# Reading a minibinder interface on YxjI

The starting design was an 83-residue minibinder with three helices, set against a patch of strands and loops on YxjI from Latilactobacillus. All structures and binding outcomes here are predictions from a modeled interface, and none was measured.

Target sequence: MPTLYIQKTANALRGVSTVVDNHQKPLYILDGKHGLRQDSFVLYTLSGDVLGEIKQMSLGLSPSYQLFQNQEPIADLKKIWGVWHEFVYVTHFNWLIIGDLTQNQYRIVYHTQTIMQVKPVMISTGTAFQLTISDDADLIPCILIAAVLNRWAYSQPKAFLRKVGLTLRPNS

Starting design: MSSEERFEELVRELREIDEELLDVLESGGSDEEIEEVIEELSREAAEAIVEFLEAQDGEEVDLEFWRELFREAYRRGWRRYKQ

Computed backbone of the complex, before any changes:
């Protein structure tokens, strides 16, 4: 069950980041593009070979993301909006992402099996996101999903939280 | 029914359940009444999720796992509502 770390950057994972193990040994290179264009992340081996990509496929209030491996789409991420919860469904894998997405504290589950758990931690170089992944076969999609959800948490329109919060705060 | 149609139905169903809890909270029930509603709605939400997941790949899904997860989410929402 590998544990990986992505260091939080001031630019919200824009540009190149290194995915490291619990000894700070580099394992992968994560390259992110953000801003006026669509968001995307590419994951590379240390030698620069592409392992996978996740791209924003739609704009607006309910953006969707698509995972690619070997240049083929393998899954879509779709949000499930709720008053009391936020879920993300990953098509084809039949995964659900549950927890507190705004605090970067969540799990990917398959039925009852935990596929990945993500939480913020403090390491010697600052704040990082700890990824605990149950099976090595899932490393690439899990890292890419974590990158997008971390980026998405900082760019999420407050309109969703404002609607829920204003409705749920009776003295406001 | 296509996979996309099943997903949209799940979203609608979960939204209706969420709105039902909000209606109960707005009506000012006792803590005991609200707890009973949360138990019922957690079961309904879990059944909806389980039905959706089982329809996608045919594998049996543990209803109690999802019931506990929705219960925690609804209790968290209740705590925020009280603020």
């Amino acid at each position: 069950m590998p544990t990986l770390y992505i260091q939080k950057t001031a630019n919200a994972l824009r540009g190149v980041s290194t995915v490291v193990d619990n000894h700070q040994k580099p394992l992968y290179i994560l390259d992110g593009k953000h801003g006026l264009r669509q968001d995307s992340f590419v994951l590379y081996t240390l030698s620069g070979d592409v392992l996978g990509e996740i791209k924003q496929m739609s704009l607006g209030l309910s953006p969707s993301y698509q995972l690619f491996q070997n240049q083929e789409p393998i899954a879509d991420l779709k949000k499930i909006w709720g008053v009391w919860h936020e879920f993300v469904y990953v098509t084809h894998f039949n995964w659900l992402i549950i927890g507190d997405l705004t605090q970067n504290q969540y799990r990917i589950v398959y039925h009852t099996q935990t596929i990945m758990q993500v939480k913020p931690v403090m390491i010697s170089t600052g704040t990082a996101f700890q990824l605990t992944i149950s099976d090595d076969a899932d490393l690439i999609p899990c890292i890419l999903i974590a990158a997008v959800l971390n980026r998405w948490a900082y760019s999420q329109p407050k309109a969703f939280l404002r609607k829920v919060g204003l409705t749920l705060r009776p003295n406001s | 029914m296509s996979s996309e149609e099943r997903f949209e139905e799940l979203v609608r169903e979960l939204r209706e359940i969420d709105e039902e809890l909000l209606d109960v909270l707005e009506s000012g029930g006792s803590d005991e009444e609200i707890e009973e509603v949360i138990e019922e709605l957690s079961r309904e939400a879990a059944e909806a999720i389980v039905e959706f997941l089982e329809a996608q790949d045919g594998e049996e899904v543990d209803l109690e796992f999802w019931r506990e997860l929705f219960r925690e989410a609804y209790r968290r929402g209740w705590r925020r509502y009280k603020q």

On binder helix 1, F7 rested against target K78, I80 and Y89. Binder D18 hydrogen-bonded to the target loop spanning V83 to H85, while binder L21, L22, L25 and Y74 gathered around that loop's W84. Helices 2 and 3 covered the target's strand residues F87, Y89, L96 and I98. At the end of helix 2, binder D57 hydrogen-bonded to target N94, Y110 and H111, and the following binder loop lay along target H111 and T112.

Each candidate was compared with the parent sequence, meaning the best design up to that point. All edits were to the binder.

## 1. E4->D

E4->D left predicted binding about the same and was not kept. In helix 1, E4 had only grazed target K78, whereas the shorter aspartate formed a salt bridge with it. Such pairs often compete with water, which may explain the lack of benefit.

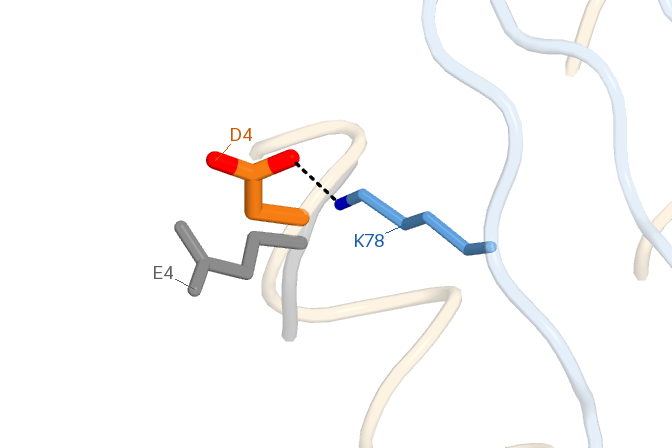
E4->D near target K78, with the old side chain in gray, the new one in orange and the target in blue. Dashes in these pictures mark polar contacts in a single prediction; some don't hold up in repeat predictions, and the text doesn't count them.

## 2. D57->Y + W66->I

D57->Y + W66->I was predicted to bind worse. Tyrosine gave up the aspartate's hydrogen bonds to target N94, Y110 and H111, bonding instead to the backbone of target H92. In helix 3, W66 had covered target L96, I98 and V109, but isoleucine scarcely reached V109. Either loss could have mattered.

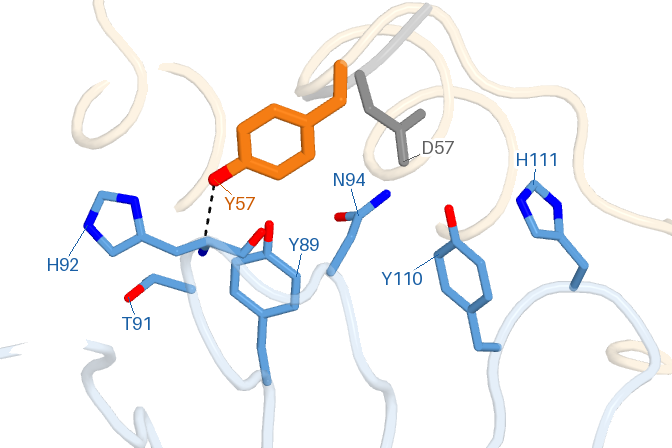
D57->Y among target residues including H92, N94, Y110 and H111.

## 3. L14->W + L53->H

Predicted binding was far weaker with L14->W + L53->H. In the parent sequence, L14 lay against target H85, while L53 touched target L96 and bonded through its backbone to target N94. The candidate could not be placed reliably on the target, so no new contacts were available to explain the result.

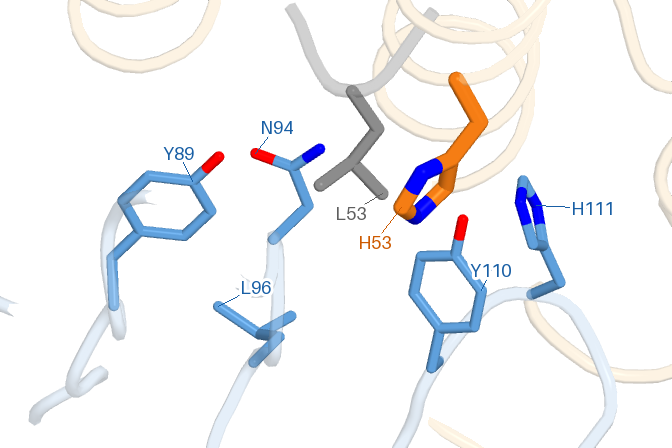
L53->H with target Y89, N94, L96, Y110 and H111.

## 4. L53->E

L53->E was computed to be strongly unfavorable. This helix 2 residue left target L96 and N94 for target H111. Binder Q56 and D57 also lost their interactions with N94. A charge was probably poorly suited to the place beside nonpolar L96, and its effect appeared to spread to neighboring contacts.

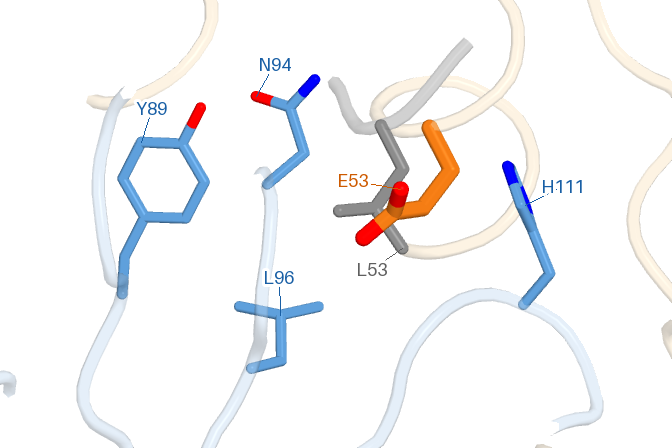
L53->E with target Y89, N94, L96 and H111.

## 5. D57->I

D57->I was predicted to weaken binding. Isoleucine leaned against target Y110, but its hydrocarbon side chain could not replace the hydrogen bonds to target N94, Y110 and H111. This single edit suggested that the cluster preferred a polar partner.

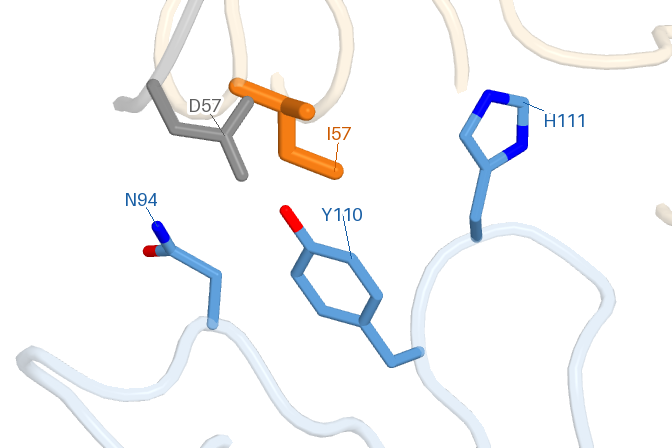
D57->I beside target N94, Y110 and H111.

## 6. F7->Y + I49->V

The candidate carrying F7->Y + I49->V was predicted to bind worse. Tyrosine preserved the ring's contacts and added a hydrogen bond to the backbone of target K79. In helix 2, the smaller valine lost target F87 and only brushed target L96. Thinner packing may have outweighed the new bond, although neither edit was tested alone.

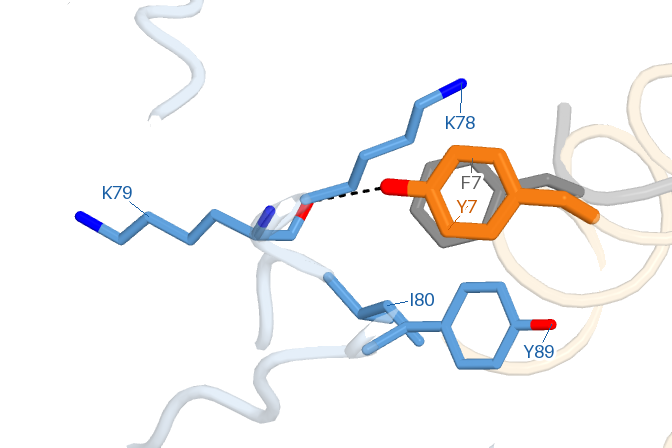
F7->Y with target K78, K79, I80 and Y89.

## 7. L21->I + D57->N

L21->I + D57->N made predicted binding much weaker. I21 still met target W84. N57 kept hydrogen bonds to target N94 and H111 but lost the one to Y110, and binder W66 slipped off target I98. Aspartate's charge may have mattered, but these modest changes did not fully explain so large a drop, and the isoleucine could have contributed.

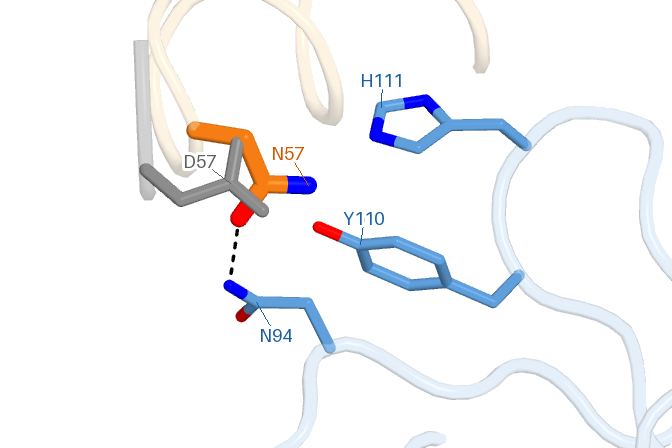
D57->N beside target N94, Y110 and H111.

## 8. F7->L

F7->L was computed to be unfavorable, so the starting design remained the parent sequence. Leucine reached target K78 and Y89 but no longer I80, and binder L53 lost its backbone bond to target N94. A broad aromatic ring probably spanned this strand surface more fully.

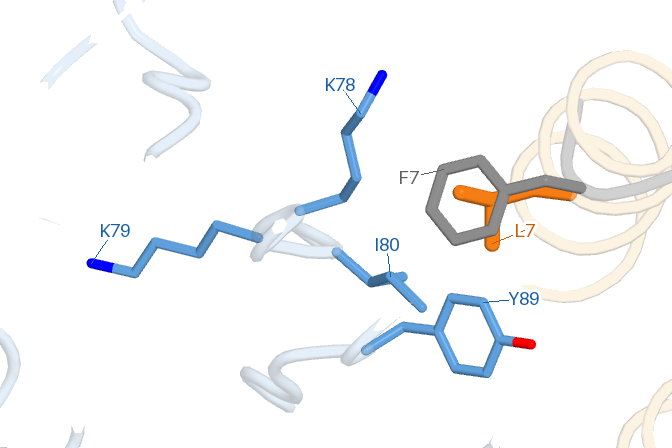
F7->L with target K78, K79, I80 and Y89.

## 9. D62->P + Y81->W

D62->P + Y81->W was predicted to bind better and became the parent sequence. In the binder loop, proline touched target T112 as aspartate had. Binder position 81, in helix 3, had no lasting target contact before or after. The contacts therefore did not explain the gain. Proline may have stiffened the loop, but either edit could have been responsible.

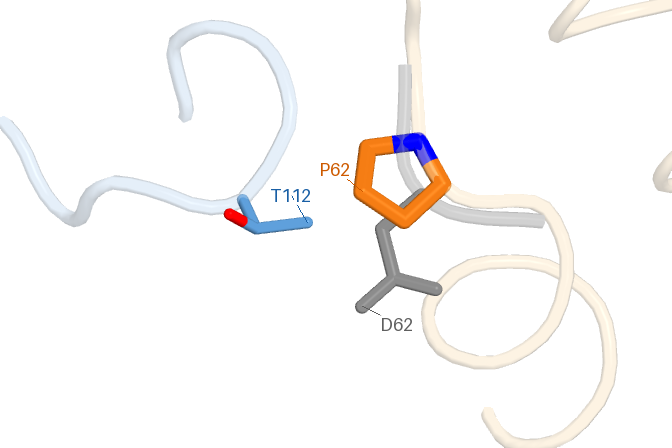
D62->P next to target T112.

## 10. V61->T

V61->T was predicted to strengthen binding and was carried forward. Both side chains lay against target H111, and binder W66 now touched that histidine too. Threonine keeps valine's branched shape while replacing a methyl with a hydroxyl, which plausibly suited a loop position beside a polar ring.

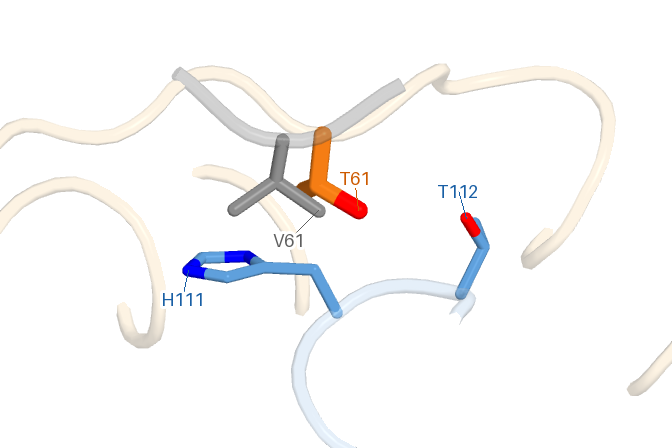
V61->T beside target H111 and T112.

## 11. Q56->L + Q83->N

With Q56->L + Q83->N, predicted binding was far weaker. In helix 2, leucine kept the contact with target N94 and added target Y89, but binder L53 and D57 lost their hydrogen bonds to N94. The binder's terminal residue 83 had no persistent contact in either form. Disruption around N94 was thus the likelier cause, echoing candidate 4.

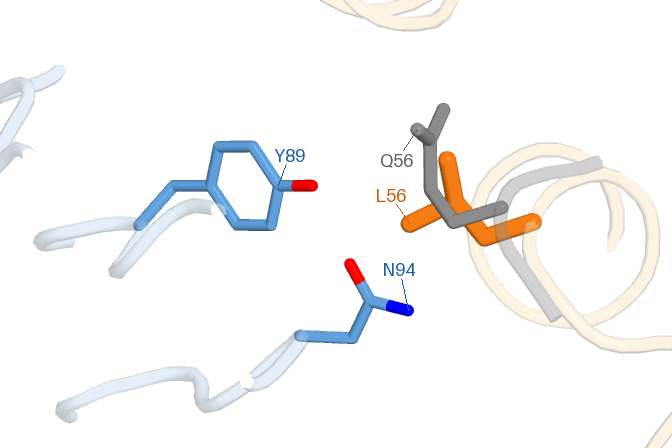
Q56->L with target Y89 and N94.

## 12. W66->Y + R80->E

W66->Y + R80->E was computed to be favorable, and both edits entered the parent sequence. Tyrosine gave up target V109, stayed against target L96 and H111, and hydrogen-bonded to the H111 backbone. Binder T61 also gained a hydrogen bond to H111, while binder I49 and D57 settled against target F87 and Y110, respectively.

A ring tipped with a hydroxyl seemed suited to this boundary between nonpolar strand and polar loop. Binder position 80 had no consistent target contact, although an effect of its charge reversal could not be excluded.

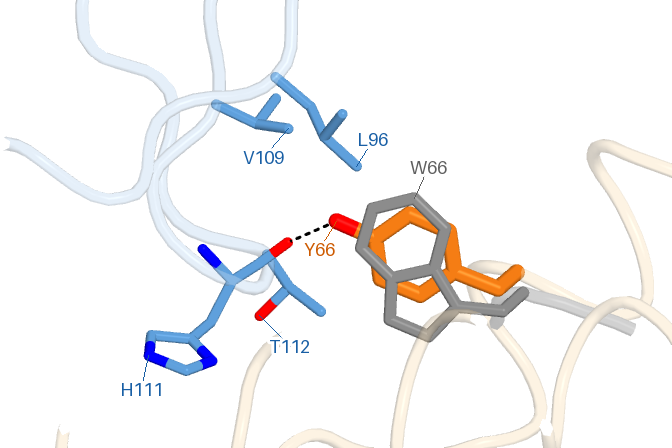
W66->Y with target L96, V109, H111 and T112.

## 13. V11->K + T61->Y

V11->K + T61->Y was predicted to bind worse. In helix 1, lysine made fuller contact with target I80 than valine had. Y61 reached target N94 and Y110 but lacked threonine's hydrogen bond to target H111, and binder D57 lost its bond to Y110. The large ring may have disturbed the existing polar network.

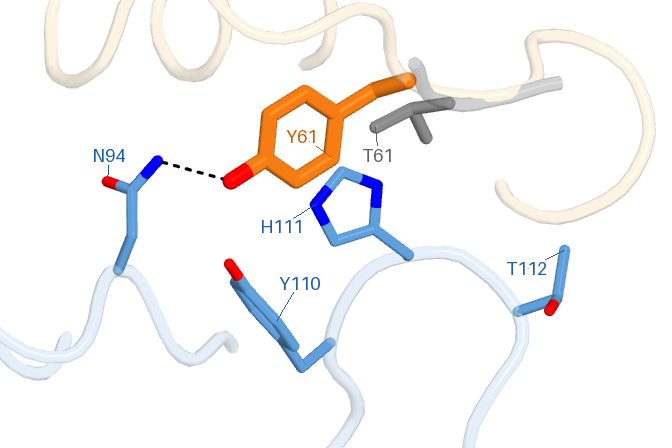
T61->Y with target N94, Y110, H111 and T112.

## 14. E59->K + T61->Y

E59->K + T61->Y weakened predicted binding. Binder loop residue 59 exchanged contact with target H111 for a hydrogen bond to target Y110. Y61 sat as before, and again binder D57 lost its bond to Y110 and binder I49 left target F87. The repetition pointed toward the shared tyrosine, though it was never tested alone.

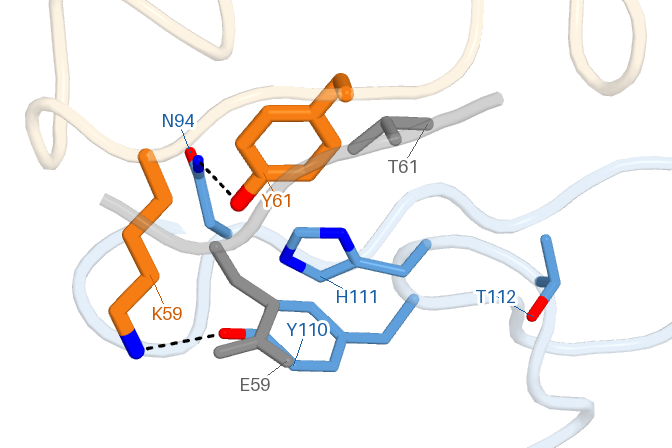
E59->K + T61->Y with target N94, Y110, H111 and T112.

## 15. E54->Q + F65->M

E54->Q + F65->M was computed to be roughly neutral and was not adopted. Binder position 54 only skimmed target H111 in either form. In helix 3, methionine retained target T112 but lost target I98. New contacts elsewhere, including binder L22 with target V83, may have compensated.

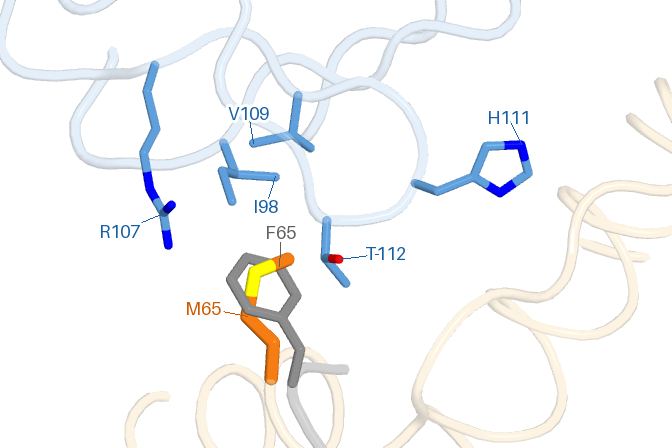
F65->M among target residues including I98, V109 and T112.

## 16. A73->E + W81->Y

Predicted binding was weaker for A73->E + W81->Y. In helix 3, alanine had sat at the fringe of target W84 and H85, whereas glutamate lay against H85. The restored binder Y81 touched target L166, but binder F65 lost target I98 and binder D57 fitted less closely against target Y110. The cost could have come from the new charge or from undoing part of candidate 9.

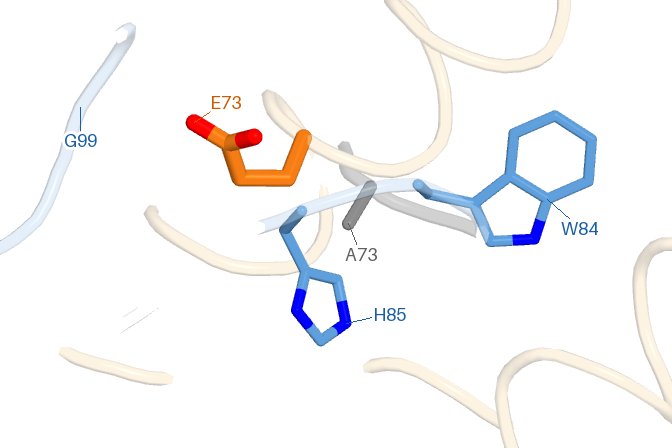
A73->E near target W84, H85 and G99.

## 17. F65->L + Y74->L

F65->L + Y74->L was computed to be unfavorable. L65 kept target T112 but lost I98, L74 still met target W84, and binder L69 lost target F87. Removing both rings probably thinned the packing of helix 3. Losing I98 alone seemed an insufficient explanation, since candidate 15 had tolerated that.

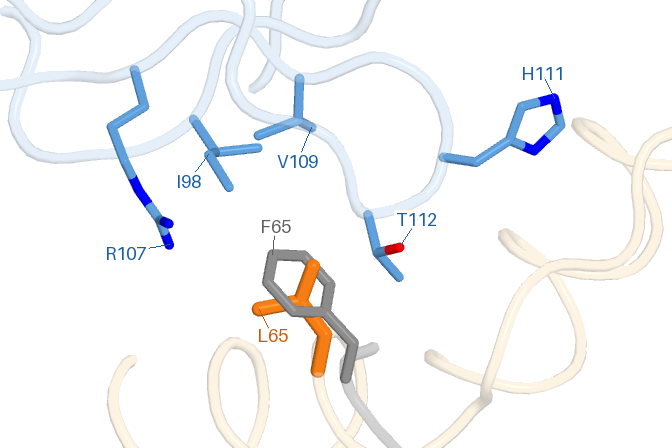
F65->L among target residues including I98, V109 and T112.

## 18. L69->V

L69->V left predicted binding essentially unchanged, and the parent sequence stood. The shorter helix 3 side chain held target F87 but no longer reached I98. Elsewhere, binder F65 gained target V109 and binder E4 lost a salt bridge to target K78, among shifts that apparently balanced out.

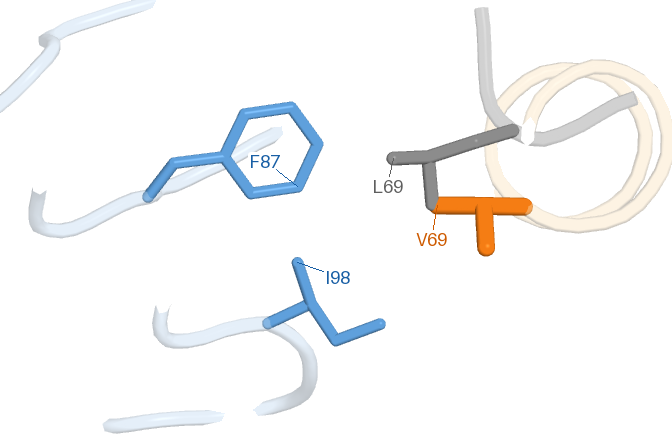
L69->V with target F87 and I98.

## The resulting design and the target's preferences

The best design was candidate 12, which carried V61->T + D62->P + W66->Y + R80->E + Y81->W. It was predicted to bind far better than the start, and its interface was modeled with confidence.

Final sequence: MSSEERFEELVRELREIDEELLDVLESGGSDEEIEEVIEELSREAAEAIVEFLEAQDGEETPLEFYRELFREAYRRGWREWKQ

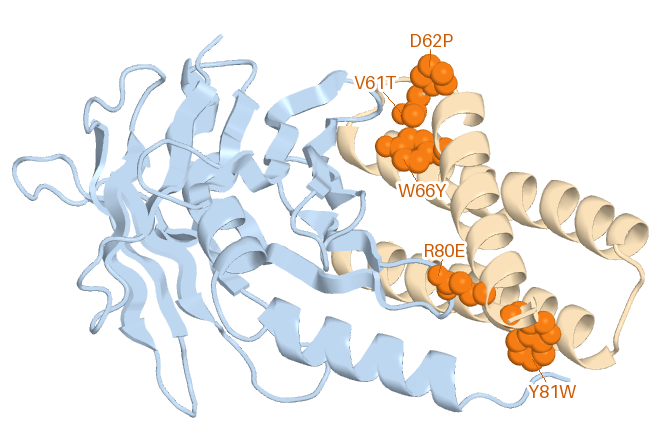
The whole final complex, with the target in pale blue, the binder in pale orange and side chains that differ from the start as orange spheres.

The predictions favored broad nonpolar coverage bordered by well-placed hydrogen bonds. Binder F7, I49, F52, F65, L69 and F70 covered the target's strands. A ring was preferred to leucine at position 7, while methionine at 65 and valine at 69 were tolerated. Binder L14, D18, L21, L22, L25 and Y74 held the target loop around W84, though none was tested alone.

Along target N94, Y110, H111 and T112, the favored binder kept leucine at 53, glutamine at 56 and aspartate at 57, with a small polar threonine at 61. Proline at 62 and tyrosine at 66 also belonged to this arrangement, although each arrived with a second edit.

The predictions argued against a negative charge at binder position 53 and against replacing D57. Paired edits also cast doubt on leucine at 56, a bulky ring at 61 and a smaller side chain at 49. Above all, they favored preserving the polar network around target N94, Y110 and H111, where new contacts repeatedly failed to make up for lost hydrogen bonds.